# Mutations in a nanobody against RecX

The target is the regulatory protein RecX from Solirubrobacterales.

Target sequence: MRRTLGDKRVEPEIVEQVVEELLDGGYLDDARYALRFAEDRRRLDSWGSDRIERRLRALGVEGDRIAAAVAEQNSDDERAAALELLERRFPRLPETPQERDRALGMLVRKGYGLELAYDVLRRRAGVSELD

Starting nanobody, numbered sequentially like the target: QVQLVESGGGLVQAEGSLRLSCLVSGDSFNFLAMGWYRQAPGKQREFVARIFFFGGTSYADSVRGRFTISKDNSKKTLYLQMGSLQPEDTAVYYCRLDYRDTYWGQGTQVTVSS

Structure prediction before any mutation:
């Protein structure tokens, strides 16, 4: 039923080499590259916006193009992604301060902002139980 | 634009107590971890104590049971209560905050005389 991006495989090193050559030669728009990068990291690696931004900056992408790529995901979708990741990595609800700090650290390392990660932990703990 | 100002250091006799403070200025006091490190003359900076966002703590073996880390979110201040001080505790003590970046204070001198 659902078709995932990447079902049709191309050797990854060839794709990366071509992208690098197009960027080096000025033929690939940094904005398009940044958008694709962000989409792939969210879907394939569950990265949050902070980690995507840091990686794109390390690759030399301009700040306004980074901001545009990060902004393509709205905050509700990012929150949903963080919650899904939390539930997958911590199937049992974190209850002690130590467990909560481990879960919070995991979300932050994946690139979800601290306030977002905190909100996701609170929501999972059942603060919003109404239908 | 986070700044850290340590205070509370000084000269104290062995078996005495001292309370260090680290006042955090800036946009917020929401950090993943906060801690104290120390550096004695001629030695590398070493971990002393850390407190995490939800209150979990960790201590170096050399200070466990004698030092207590705590924080006060309303005052934007990290504390280190140091008891049963020994000459080996003599060092410059640094406040450290961790979130996206690591921030260090300038340090406060603690000298424990025998």
């Amino acid at each position: 039923m659902r078709r995932t991006l990447g079902d049709k495989r191309v050797e990854p090193e060839i794709v990366e080499q071509v992208v690098e050559e197009l960027l080096d030669g000025g033929y690939l728009d940094d904005a398009r590259y940044a958008l694709r990068f962000a989409e792939d990291r969210r879907r394939l690696d569950s990265w949050g916006s902070d980690r995507i931004e840091r990686r794109l900056r390390a690759l030399g992408v301009e700040g306004d193009r980074i901001a545009a790529a990060v902004a393509e995901q709205n905050s509700d979708d990012e929150r949903a992604a963080a919650l899904e990741l939390l539930e997958r990595r911590f199937p049992r609800l974190p209850e002690t301060p130590q467990e909560r700090d481990r879960a919070l650290g995991m979300l932050v390392r994946k690139g979800y902002g601290l306030e977002l990660a905190y909100d996701v932990l609170r929501r999972r703990a059942g603060v919003s139980e109404l239908d | 634009q986070v700044q850290l100002v340590e205070s509370g250091g000084g000269l104290v006799q062995a078996e005495g107590s001292l309370r260090l403070s680290c006042l955090v200025s800036g946009d917020s006091f929401n950090f993943l971890a906060m801690g104290w490190y120390r550096q004695a003359p001629g030695k590398q900076r070493e971990f002393v104590a850390r407190i995490f966002f939800f209150g979990g703590t960790s201590y170096a073996d050399s200070v466990r049971g004698r030092f207590t880390i705590s924080k006060d979110n309303s005052k934007k201040t990290l504390y280190l209560q140091m008891g049963s001080l020994q000459p080996e505790d003599t060092a410059v003590y640094y406040c450290r905050l961790d979130y996206r970046d690591t921030y260090w204070g300038q340090g406060t001198q603690v000298t424990v005389s025998s």

All structures and binding outcomes described here are computational predictions, not assay measurements.

## Step 1: Phe31 to Asp, Leu32 to Gly, Phe52 to Tyr

With these mutations in CDR1 (31, 32) and CDR2 (52), computed binding fell sharply, and no reliable complex was predicted. In the parent, Phe31 grazed target Leu114, Leu32 lay against target Leu104, Gly105 and Val108, and Phe52 rested on target Asp101. Glycine may have left a hydrophobic patch uncovered, although the effects could not be separated. The starting design remained the parent.

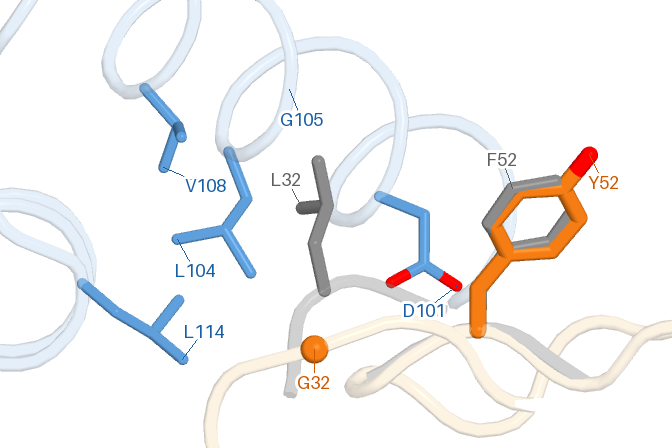
Phe52 to Tyr and Leu32 to Gly, overlaid on the parent's pose near target Asp101, Leu104 and Val108, with old side chains gray, new ones orange and target residues blue. Throughout, dashed lines are the polar contacts of just the one model drawn; a bond that most other predictions lack is treated as absent in the text.

## Step 2: Gly56 to His

Computed binding went up with this CDR2 mutation. Histidine kept glycine's backbone hydrogen bond to target Asp101 and added contact with target Gln98, while the backbone of neighboring Gly55 also bonded to that aspartate. A side chain here probably covered more of the target helix and settled the loop. This variant became the parent.

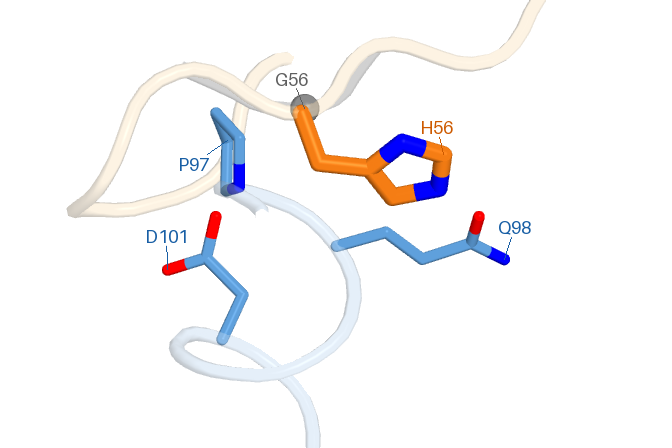
Gly56 to His beside target Pro97, Gln98 and Asp101.

## Step 3: Arg100 to Tyr

Mutating the nanobody's Arg100, in CDR3, lowered computed binding. The arginine had formed a salt bridge with target Asp50 in the starting design, and a backbone hydrogen bond to target Arg54 in the parent. Tyrosine lay against target Asp50, Arg54 and Val108, hydrogen bonding to Asp50 and the Val108 backbone. These richer contacts did not explain the decline, and the mutation was dropped.

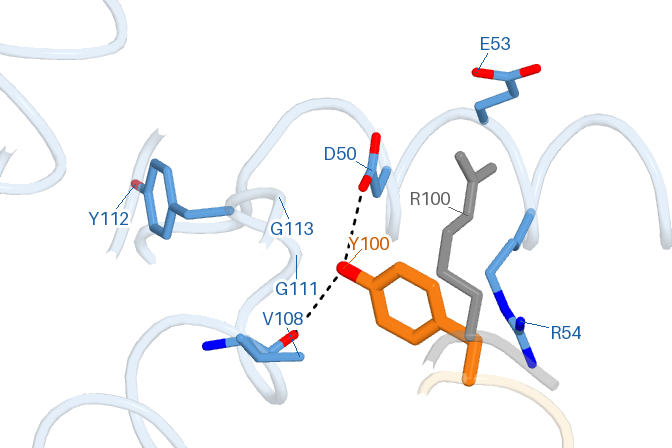
Nanobody Arg100 to Tyr near target Asp50, Arg54 and Val108.

## Step 4: Asn30 to Thr, Tyr99 to Gly, Arg100 to Gly

These mutations in CDR1 and CDR3 sent computed binding far down and left no dependable pose. Asn30 had only brushed target Leu114, and the nanobody's Arg100 had bonded to target Arg54. Tyr99 had covered target Val108 and Leu114 and hydrogen bonded to the latter's backbone. Consecutive glycines plausibly removed that anchor and loosened CDR3. The parent was retained.

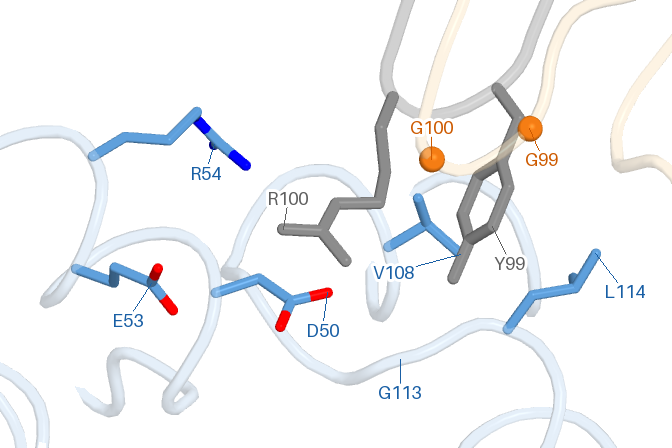
Nanobody Tyr99 to Gly and Arg100 to Gly near target Asp50, Arg54, Val108 and Leu114.

## Step 5: Phe52 to His

Computed binding was essentially unchanged. Histidine rested on target Asp101 as phenylalanine had, suggesting that either flat ring could serve. Nanobody Leu32 regained contact with target Val108 and nanobody Arg100 met target Asp50, but His56 lost its backbone bond to target Asp101. The parent kept Phe52.

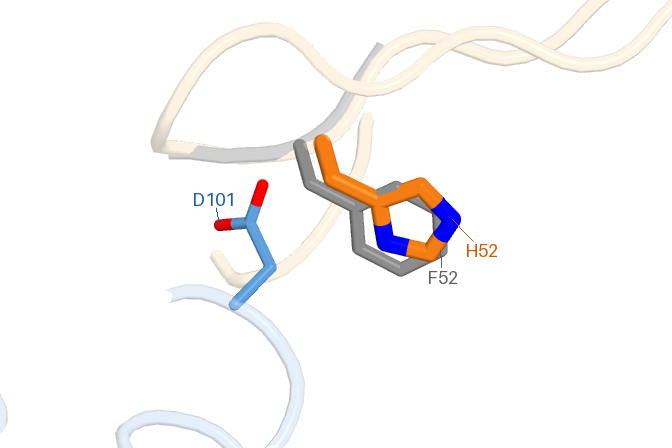
Phe52 to His beside target Asp101.

## Step 6: Leu32 to Tyr, Phe53 to Leu

This pair brought a steep fall in computed binding, with no credible complex. Leu32 had touched target Leu104 and Gly105. Phe53, in CDR2, had fitted against target Leu104, Leu114 and Tyr118 while its backbone bonded to target Asp101. Tyrosine may have crowded the helix, or leucine may have underfilled the ring's site. Neither was kept.

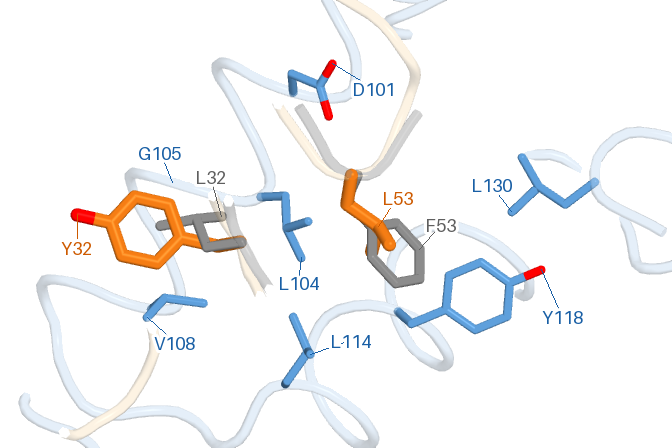
Phe53 to Leu and Leu32 to Tyr near target Leu104, Gly105, Leu114 and Tyr118.

## Step 7: Met34 to Leu, His56 to Ser, Arg100 to Tyr

Together these mutations raised computed binding, and all three passed into the new parent. Position 34, in CDR1, had no stable target contact before or after. Ser56 preserved histidine's contact with target Gln98 and backbone bond to target Asp101, adding contact with target Pro97 and another hydrogen bond to the aspartate. A small hydroxyl side chain is well suited to a nearby carboxylate.

Tyr100 made the same contacts as in step 3, and Leu32 again reached target Val108. Because tyrosine alone had been unfavorable, the gain presumably depended on one or both accompanying mutations.

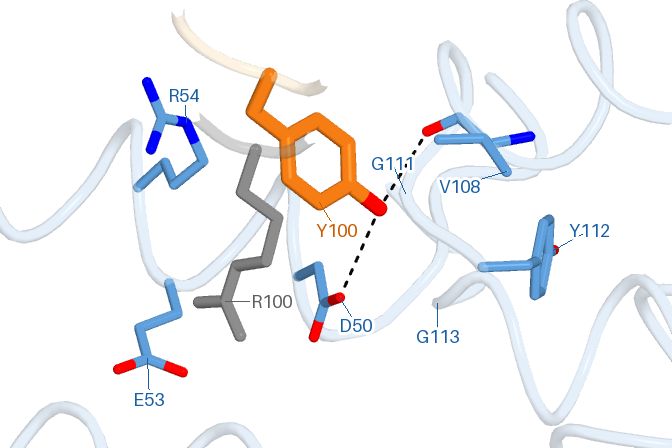
Nanobody Arg100 to Tyr near target Asp50, Arg54 and Val108.

## Step 8: Phe54 to Leu, Tyr100 to Ala, Asp101 to Glu

Computed binding dropped steeply, and the variant could not be placed with confidence. Phe54, in CDR2, had nestled among target Pro97, Arg100, Asp101, Leu104, Tyr118 and Leu121. In CDR3, alanine removed the Tyr100 ring and hydroxyl, while glutamate lengthened the nanobody's Asp101, a salt-bridge partner of target Arg54. Weakening both loops at once may have been too much. The parent stood.

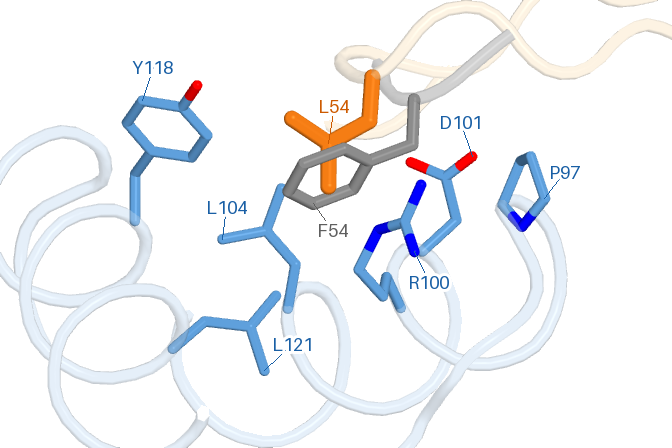
Phe54 to Leu among target Pro97, Arg100, Asp101, Leu104, Tyr118 and Leu121.

## Step 9: Ser56 to Thr, Tyr100 to Leu, Asp101 to Ser

Computed binding held about level, so the parent stayed. Thr56 kept serine's bonds to target Asp101 and added hydrogen bonds to the backbone of target Pro97 and Gln98; Phe54 also reached target Leu130. In CDR3, Leu100 only skimmed tyrosine's former partners, and Ser101 gave up the salt bridge. Either the CDR2 gains offset these losses, or those CDR3 contacts contributed little.

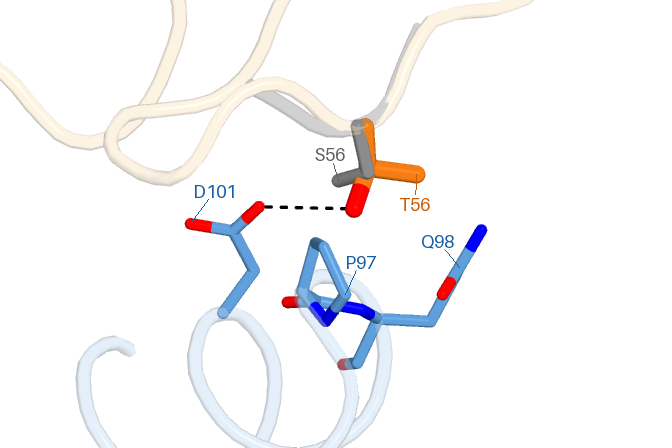
Ser56 to Thr beside target Pro97, Gln98 and Asp101.

## Step 10: Tyr99 to Ile

This single mutation drove computed binding far down and was discarded. Isoleucine only grazed target Leu114, losing tyrosine's contact with target Val108 and its bond to the Leu114 backbone. Phe53 also left target Leu114, and the nanobody's Asp101 lost its salt bridge. Hydrophobicity alone seemed insufficient without tyrosine's reach and hydrogen bonding.

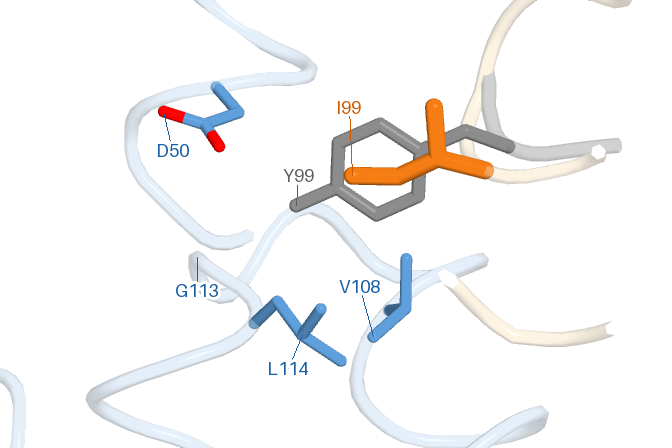
Tyr99 to Ile near target Val108, Gly113 and Leu114.

## Step 11: Ser56 to Ala, Tyr99 to Pro, Asp101 to Arg

A large decrease in computed binding followed these mutations. Ala56 kept the backbone bond to target Asp101 but had no hydroxyl to offer it. Neither Pro99 nor Arg101 held a lasting target contact, and Tyr100 lost target Asp50 and Arg54. Removing Tyr99 could have sufficed, given step 10, though the new arginine may also have repelled target Arg54. The parent was unchanged.

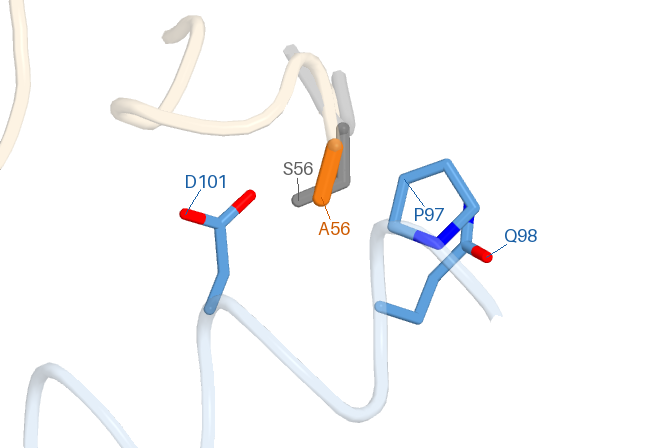
Ser56 to Ala beside target Pro97, Gln98 and Asp101.

## Step 12: Leu32 to Phe

Computed binding went down markedly. Leucine had spanned target Leu104, Gly105 and Val108, whereas phenylalanine touched only Gly105, and Tyr100 lost its bond to the backbone of target Val108. The rigid ring probably fitted this helical surface less well than a branched aliphatic chain. Leu32 was retained.

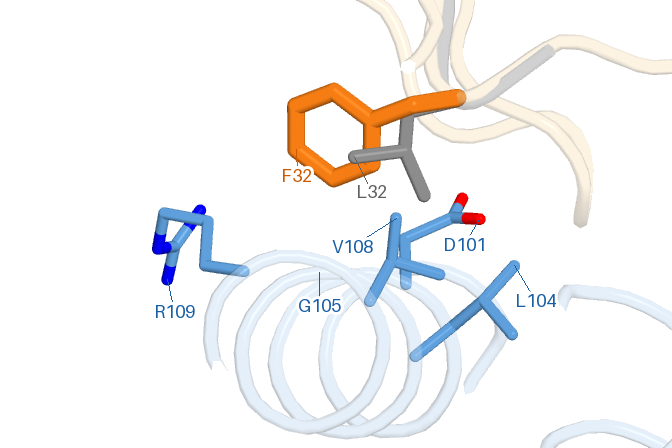
Leu32 to Phe against target Leu104, Gly105 and Val108.

## Step 13: Phe54 to Leu

On its own, this mutation greatly reduced computed binding. Leucine kept the backbone bond to target Asp101 and much of the packing, but no longer reached target Pro97 or Leu121. Leu32 also lost target Leu104, and Phe53 lost target Tyr118. The full ring appeared necessary to fill the site and seat its neighbors, and Phe54 stayed.

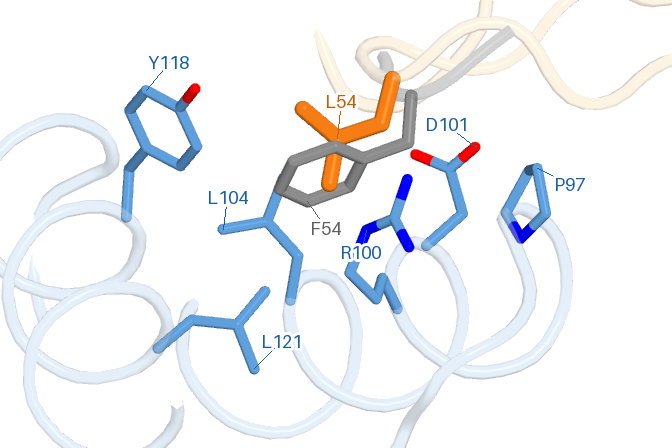
Phe54 to Leu among target Pro97, Leu104, Tyr118 and Leu121.

## Step 14: Phe31 to Val, Phe52 to Trp, Gly55 to His

Computed binding declined, and the parent was kept. The mutated positions behaved much as before: Val31 brushed target Leu114, Trp52 rested on target Asp101, and His55 skimmed that aspartate. Phe54 gained target Leu130, but Asn30 lost target Leu114 and the CDR3 salt bridge disappeared. Extra bulk in CDR2 may have shifted the pose.

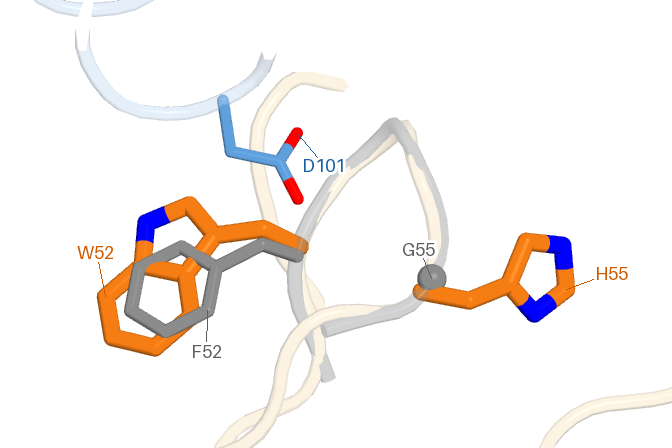
Phe52 to Trp and Gly55 to His beside target Asp101.

## Step 15: Phe31 to Met, Leu32 to Phe, Asp101 to Arg

Computed binding plunged, leaving no trustworthy pose. Phe31 had been marginal at target Leu114, but the other mutations removed Leu32 from its hydrophobic patch and reversed the charge facing target Arg54. Phe32 alone had been very unfavorable in step 12, so it could account for the result. None was carried forward.

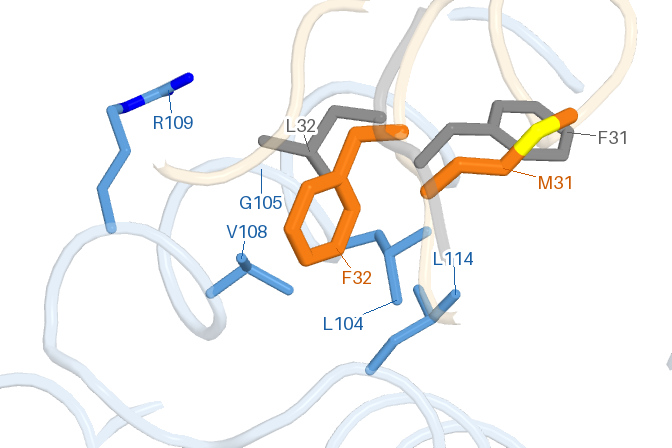
Leu32 to Phe and Phe31 to Met, overlaid on the parent's pose near target Leu104, Gly105, Val108 and Leu114.

## Step 16: Phe29 to Ile, Phe31 to Tyr

With this CDR1 pair, computed binding went up, and both mutations were kept. Each phenylalanine had grazed target Leu114; Tyr31 still did, while Ile29 had no persistent target contact. Phe54 gained target Leu130, but it had also done so in steps 9 and 14 without a net benefit. The contacts therefore gave no clear explanation, although an effect on loop shape was possible.

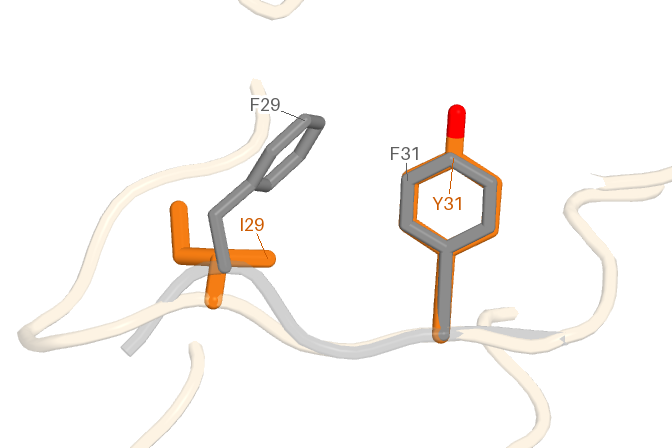
Phe31 to Tyr and Phe29 to Ile, with no target residue close enough to be drawn.

## The final design

The step 16 variant was the best overall, with a confidently modelled interface and computed binding far above the start. It carried Phe29 to Ile, Phe31 to Tyr, Met34 to Leu, Gly56 to Ser and Arg100 to Tyr.

Final sequence: QVQLVESGGGLVQAEGSLRLSCLVSGDSINYLALGWYRQAPGKQREFVARIFFFGSTSYADSVRGRFTISKDNSKKTLYLQMGSLQPEDTAVYYCRLDYYDTYWGQGTQVTVSS

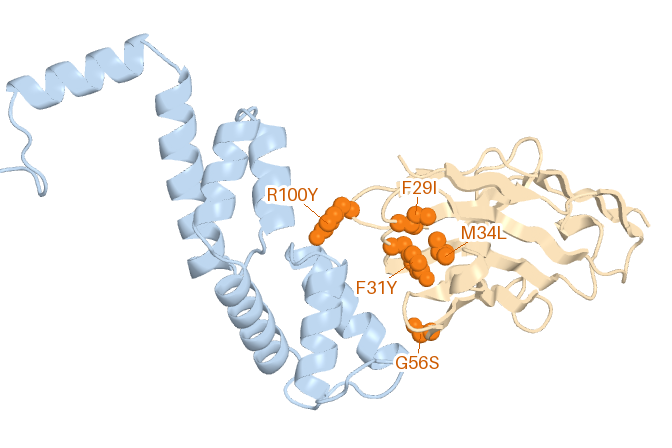
The final complex, with the target pale blue, the nanobody pale orange and side chains that differ from the start as orange spheres.

## What the predictions favor

The predictions favored close-fitting hydrophobic side chains on the helical surface formed by target Leu104, Val108, Leu114, Tyr118 and Leu121. On the nanobody, that meant a branched leucine at 32, a phenylalanine ring at 54, and a tyrosine at 99 able to bond to the target backbone. Phe53 shared this surface but was never mutated alone.

Target Asp101 was the polar focus, engaged by the nanobody backbone from 53 to 56. A side chain at 56 was preferred to glycine, with serine and threonine offering an added hydrogen bond. Position 52 accepted Phe or His. Nanobody Tyr100 and Asp101 complemented target Asp50 and Arg54, but appeared more replaceable.

The changes to avoid were an aromatic ring at 32, a smaller aliphatic residue at 54, and loss of tyrosine at 99. Added bulk at 52 and 55 and arginine at 101 were also suspect, though they were tried only in combinations.